Student: How does a small helical binder cover a patch where oily side chains, many of them methionines, lie among serines and charged groups? That is the problem on the strands and loops of this TfoX/Sxy family protein from a Myxococcales bacterium.

The target sequence is MAYDEKLAARIRKLLSASQLLGAQQVEEKRVMGKLAFMVNGSMCCSVSEDSLLIRVHPEEREALLSQPHVSAMQMGKRTMRGFVRIAPPAYRSVAALRQWLERGINAGAK

The starting minibinder is HMTREEAVEEIKNLFLEMYEKTKDIDEVGDQVLAMAYHALLGKDDEETLKAIEEGIEEGKKEVKQ

The predicted pose of the binder on its target:
Amino acid sequence: MAYDEKLAARIRKLLSASQLLGAQQVEEKRVMGKLAFMVNGSMCCSVSEDSLLIRVHPEEREALLSQPHVSAMQMGKRTMRGFVRIAPPAYRSVAALRQWLERGINAGAK
Amino acid sequence: HMTREEAVEEIKNLFLEMYEKTKDIDEVGDQVLAMAYHALLGKDDEETLKAIEEGIEEGKKEVKQ
């Protein structure tokens, strides 16, 4: 199993409450065995076995990286400034996960 | 299990699907890279990394015509 199915179910439930998060069109896409959630035509987040990739406004990135359990997305020399990777303690509560999903949706809306 | 050829094709198709919604080559490329790189954390297979880059480049080539 290539991604945390329980986390995916938590995300699916929160995104189905579109009135609260503004998620009008939600699609799930498999990416090399992981699960990405596309919201309103843009990538919102991606679920792996032990982490969650979240789209963020580049302006927020430095502040978010100062938090525990939040790390940069970097590939070779390329810095993915519009994304952060978060570990399970950062999204353990329903409230924390919801806030991260809201960031991902808002970042993709611009 | 995913073969190298399957990875290239999957990434190319993902790029093309996302491109149809936003038409932004650079933004789509960045999103696909981020998702694919996230999928590889803990499995830094150079062959698979090359396949991801190849799939994205093939997608970009196809939409630039």
């Amino acid at each position: 199993m290539a991604y945390d199915e329980k986390l995916a179910a938590r995300i699916r439930k929160l995104l189905s409450a579109s009135q609260l998060l503004g998620a009008q069109q939600v699609e799930e896409k498999r990416v090399m065995g992981k699960l990405a959630f596309m919201v309103n035509g843009s990538m919102c987040c991606s679920v792996s076995e032990d982490s969650l990739l979240i789209r963020v406004h580049p302006e927020e990135r430095e502040a978010l990286l100062s938090q525990p359990h939040v790390s940069a997305m970097q590939m070779g020399k390329r810095t993915m400034r519009g994304f952060v990777r978060i570990a399970p303690p950062a999204y353990r509560s329903v409230a924390a996960l919801r806030q991260w999903l809201e960031r991902g949706i808002n970042a993709g809306a611009k | 299990h995913m073969t190298r050829e399957e990875a290239v094709e999957e990434i190319k198709n993902l790029f093309l699907e996302m491109y149809e919604k936003t038409k932004d080559i650079d933004e789509v490329g960045d999103q696909v890279l981020a998702m694919a790189y996230h999928a590889l954390l803990g499995k830094d297979d150079e062959e698979t990394l090359k396949a991801i880059e190849e799939g994205i480049e093939e997608g970009k080539k196809e939409v630039k015509q």

Tutor: It has to bury the oily surface while leaving polar groups with partners or water. The binder's second helix lies across the strands, and its first helix meets one edge of the patch. All structures and binding outcomes here come from a prediction model, not from measurement.

Student: With the starting design as the template, what does M2W/E10W do?

Tutor: Predicted binding is reduced. Glu10, in the binder's first helix, hydrogen-bonds to the backbone of target Met32, and Trp10 trades that bond for packing against target Val31 and Met32. Binder Met2 only grazes Met32, while Trp2 finds no lasting partner. The lost bond may matter, but the replacements are not separated.

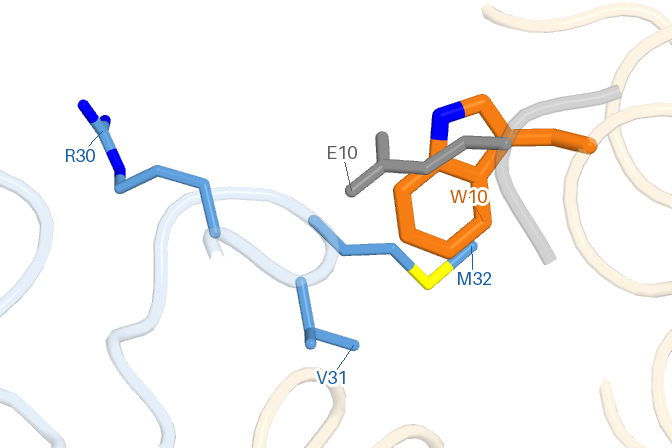
E10W is shown near target Arg30, Val31 and Met32, with the old side chain gray, the new one orange and target residues blue. In every panel, a dashed line is a polar contact in that particular model; the discussion ignores those that don't recur across predictions.

Student: What about H1S/D45E?

Tutor: Predicted binding is improved, and this candidate becomes the template. Both positions lie in binder loops and make no persistent target contact before or after, so the contacts do not explain the gain.

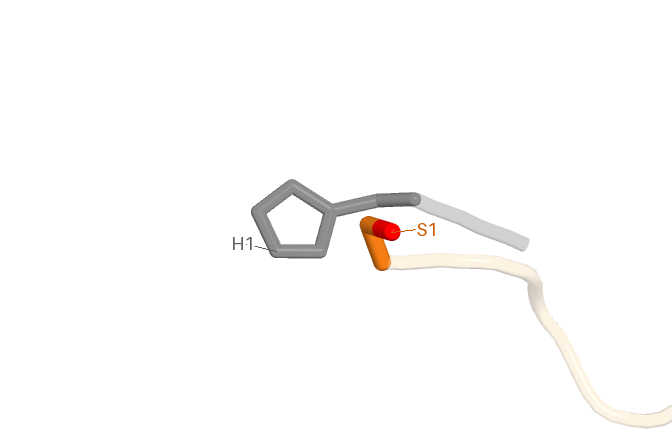
H1S is shown with the old binder laid onto the new pose and no target residue close enough to draw.

Student: How does H38Q fare?

Tutor: It reduces predicted binding. His38, in the binder's second helix, hydrogen-bonds to target Ser46 and Ser51 and rests against Leu52, Leu53 and Arg85. Glutamine still bonds to serines, now Ser48 and Ser51, but loses Leu52 and Arg85. This suggests that hydrogen bonds alone cannot replace the ring's packing.

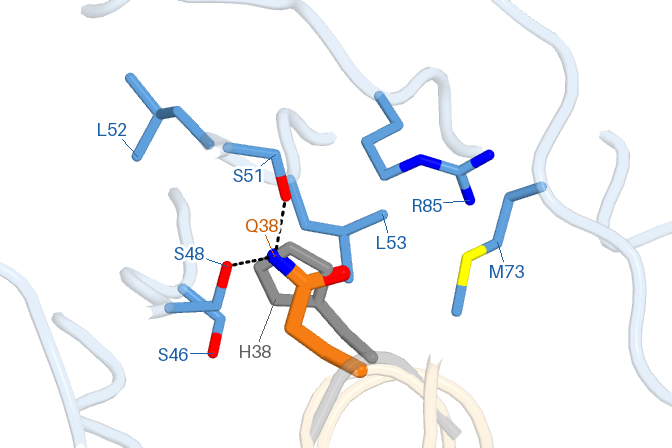
H38Q is shown among target Ser46, Ser48, Ser51, Leu52, Leu53 and Arg85.

Student: And M35Q, on the same helix?

Tutor: Predicted binding is sharply reduced. Binder Met35 lies against target Val31, Ala36 and Met43. Glutamine keeps Val31 and Met43 and adds a hydrogen bond to target Ser46, but that probably fails to repay the cost of burying an amide among oily groups.

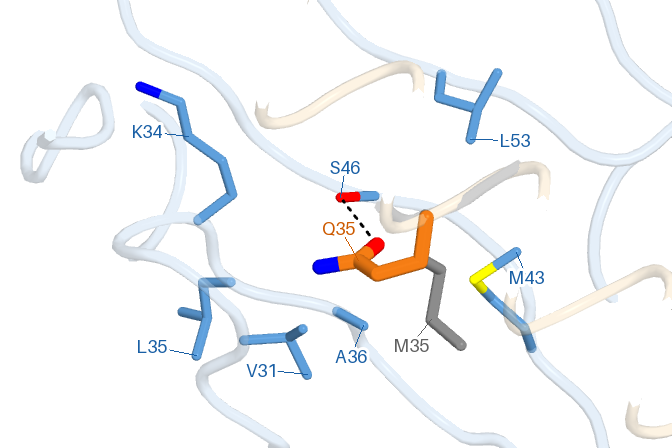
M35Q is shown with target Val31, Ala36, Met43 and Ser46.

Student: What happens with L33E/L41V?

Tutor: This candidate has reduced predicted binding. In the second helix, Glu33 retains leucine's contacts with target Met75 and Met80 and adds a salt bridge to Arg78. In the following binder loop, the shorter Val41 loses leucine's contact with target Arg85. Either that loss or the charge beside the methionines could be responsible.

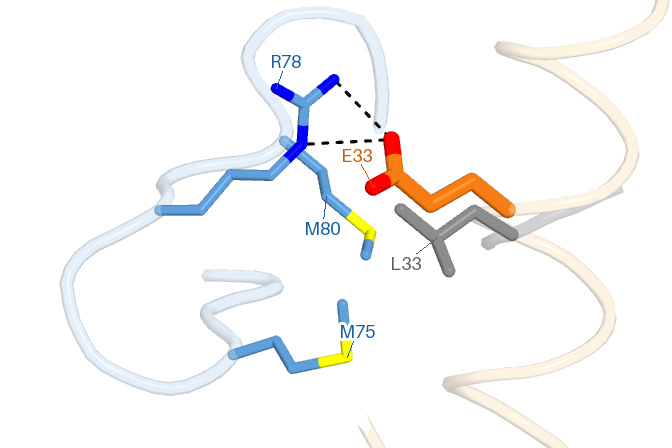
L33E is shown beside target Met75, Arg78 and Met80.

Student: What does I11M/K21V do in the first helix?

Tutor: Predicted binding is essentially unchanged, so the template stays. Met11 touches target Met32 as isoleucine does. Val21 stays against target Gly41 but gives up lysine's salt bridge to target Glu27. That bridge seems dispensable, unless Met11 compensates.

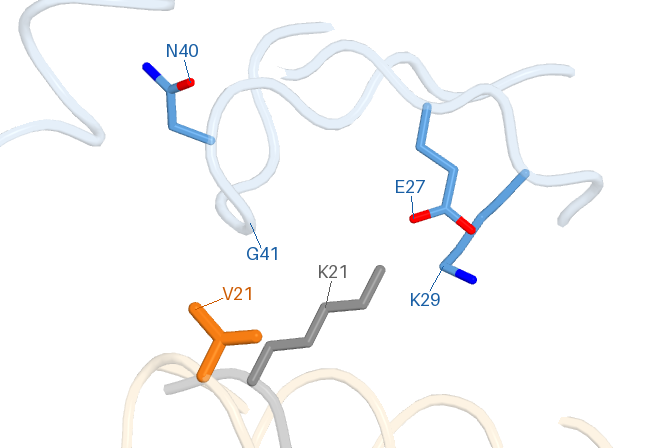
K21V is shown with target Glu27, Lys29, Asn40 and Gly41.

Student: And L33M alone?

Tutor: It leaves predicted binding about unchanged and is not kept. Binder Leu33 touches target Met75 and Met80, whereas methionine touches Arg78 and Met80. This target loop apparently accepts either nonpolar side chain.

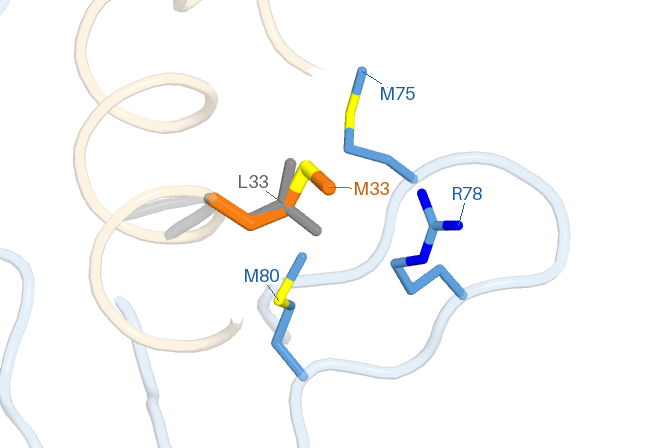
L33M is shown near target Met75, Arg78 and Met80.

Student: How about M2K/A36R?

Tutor: Predicted binding is greatly reduced, and the binder has no reliable placement. In the template, Met2 brushes target Met32, and binder Ala36, on the second helix, lightly meets target Val31 and Met32. A long, charged arginine may fit poorly there, though Lys2 could contribute too.

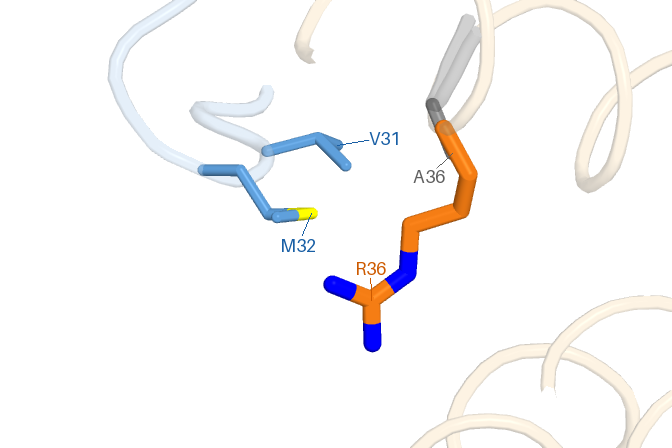
A36R is shown with target Val31 and Met32.

Student: What comes of I52L, in the third helix?

Tutor: Predicted binding is reduced. Binder Ile52 rests on target Met32, while leucine only skims target Met75. Met32 also loses binder Ile11 and instead meets binder Met2, Ala39 and Leu40. Moving a side-chain branch seems enough to rearrange the packing around this target loop.

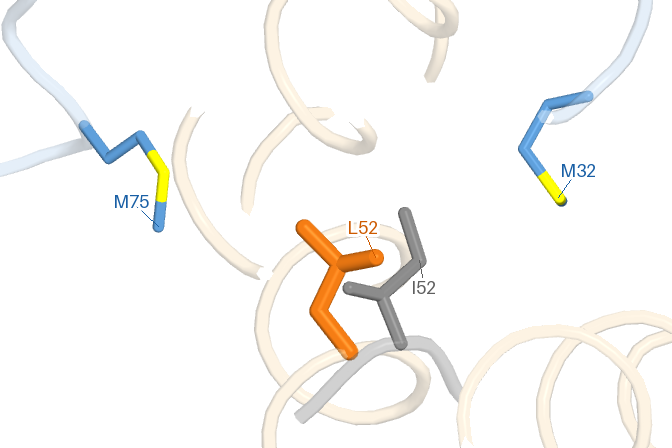
I52L is shown with target Met32 and Met75.

Student: What does H38F give?

Tutor: Predicted binding is greatly improved, and Phe38 enters the template. It gives up histidine's hydrogen bonds but keeps the packing against target Ser46, Ser48, Leu52, Leu53 and Arg85, extending it to Val47, Ser51 and Met73. Despite its serines, this pocket appears to value a well-fitting nonpolar ring above polar partners.

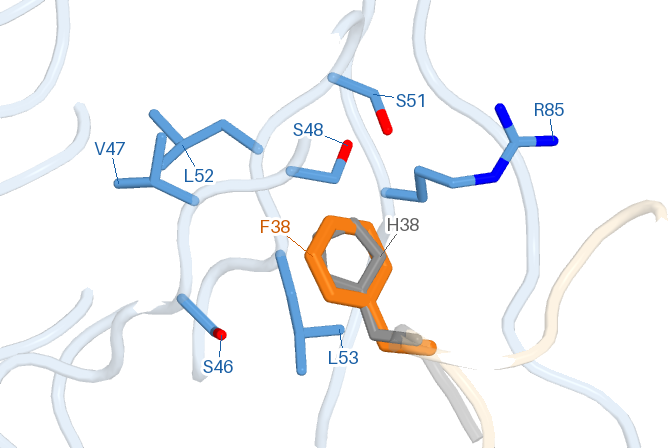
H38F is shown among target Ser46, Val47, Ser48, Ser51, Leu52, Leu53 and Arg85.

Student: From there, what about F38L/L41V?

Tutor: The pair strongly reduces predicted binding. Leu38 loses the ring's contacts with target Ser51, Leu52 and Met73, and Val41 scarcely reaches target Arg85. Leucine probably underfills the pocket, but L41V also appears in an earlier weakened candidate and may share the blame.

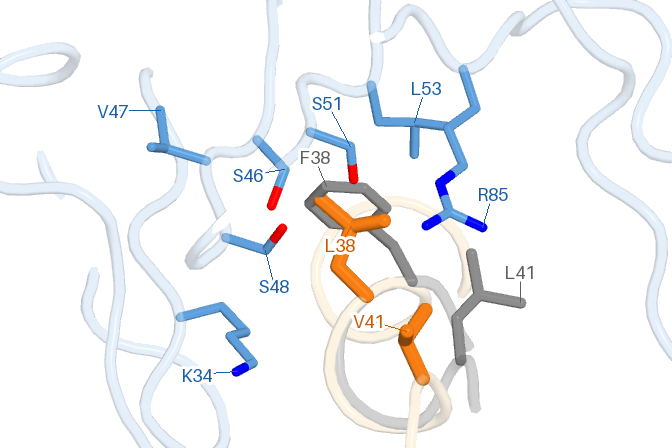
F38L/L41V is shown with target Lys34, Ser46, Val47, Ser48, Ser51, Leu53 and Arg85.

Student: And L14F/A39P?

Tutor: Predicted binding is severely reduced, with no trustworthy pose from which to read new contacts. In the template, first-helix Leu14 sits on target Val31, and second-helix Ala39 on target Met32 and Lys34. Phenylalanine might crowd its site, or proline, lacking a backbone amide hydrogen, might disturb the helix.

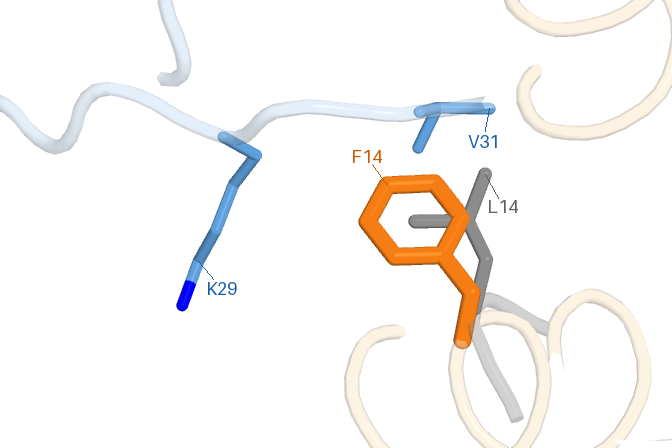
L14F is shown near target Lys29 and Val31.

Student: How does L33I/M35R turn out?

Tutor: Again predicted binding is greatly reduced, and the binder's position is uncertain. Template Leu33 meets target Met75, Arg78 and Met80, while Met35 covers target Val31 and Met43. A penalty for charge on that oily spot would agree with M35Q, although Ile33 cannot be cleared.

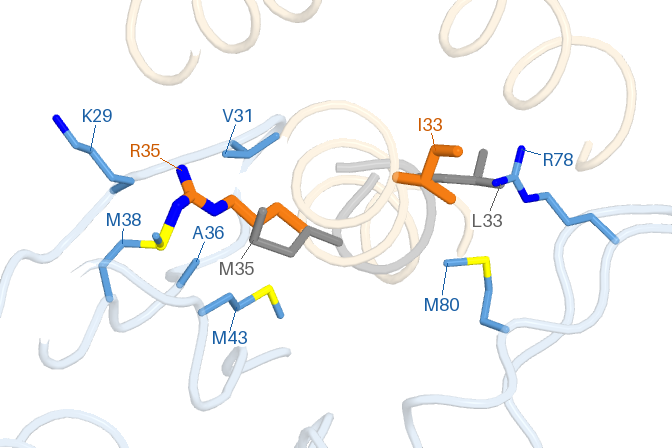
L33I/M35R is shown with target Val31, Ala36, Met38, Met43, Arg78 and Met80.

Student: What about L41E?

Tutor: Predicted binding is roughly unchanged, and the template keeps leucine. Glutamate exchanges packing on target Arg85 for a salt bridge with target Lys34, but also approaches the target's negative Asp50. The gains and costs plausibly cancel.

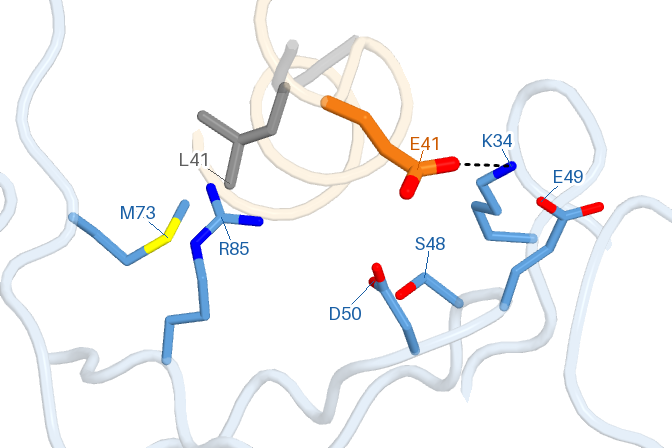
L41E is shown with target Lys34, Asp50 and Arg85.

Student: What is the effect of A34E/A36Q?

Tutor: Predicted binding is heavily reduced, and no dependable pose emerges. Binder Ala34 sits against target Phe83, and binder Ala36 just reaches target Val31 and Met32. Larger polar groups may keep the second helix from settling close, but neither replacement is tested alone.

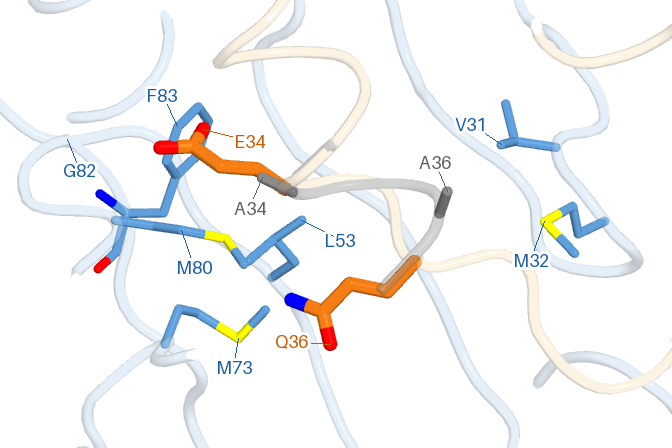
A34E/A36Q is shown laid onto the earlier design's pose, near target Val31, Met32, Leu53, Met73 and Phe83.

Student: And E27D/E53V?

Tutor: This improves predicted binding and becomes the template. Asp27, in the binder's second helix, keeps glutamate's salt bridge to target Arg55 with a shorter side chain. Third-helix position 53 only grazes target Met75 either way, and binder Gln31 loses its packing against target Met43. A less flexible bridge might help, but the contacts offer no clear explanation.

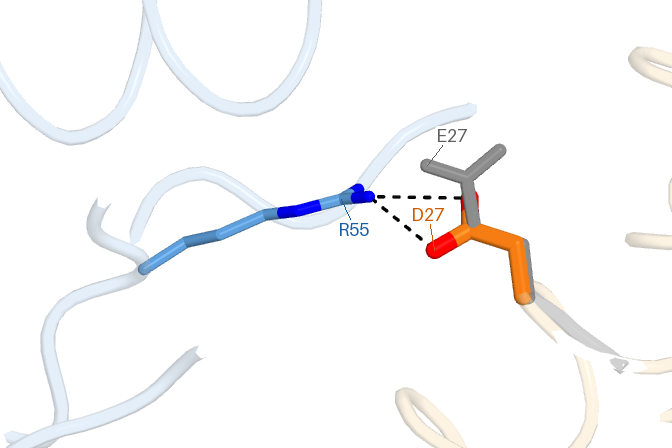
E27D is shown with target Arg55.

Student: Which design is best overall?

Tutor: That candidate, carrying H1S/E27D/H38F/D45E/E53V. Its predicted binding is greatly improved over the start, and its interface is modelled with confidence.

Its sequence is SMTREEAVEEIKNLFLEMYEKTKDIDDVGDQVLAMAYFALLGKDEEETLKAIVEGIEEGKKEVKQ

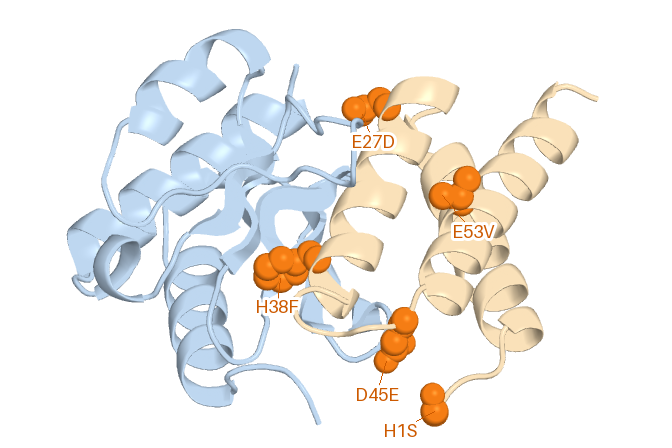
The final complex is shown with the target pale blue, the binder pale orange and the side chains that differ from the start as orange spheres.

Student: So what does this target want from a binder?

Tutor: The predictions favor a closely fitted, largely nonpolar face on the second helix. The clearest preferences are phenylalanine at binder position 38, filling the pocket by target Leu53 and Met73, and methionine at 35, over target Val31 and Met43. Isoleucine is preferred to leucine at 52, beside target Met32. Paired replacements suggest, less firmly, keeping Leu14 and the alanines at 34, 36 and 39. Position 33 accepts leucine or methionine, and 41 leucine or glutamate.

Around that core, binder Glu10 and Gln31 hydrogen-bond to the target backbone, while binder Glu17 and Asp27 pair with target Lys29 and Arg55, though none of these links is tested alone. The predictions argue against polar side chains at 35 and losing the ring at 38, and more tentatively against bulky polar groups at 34 and 36, proline at 39 and valine at 41.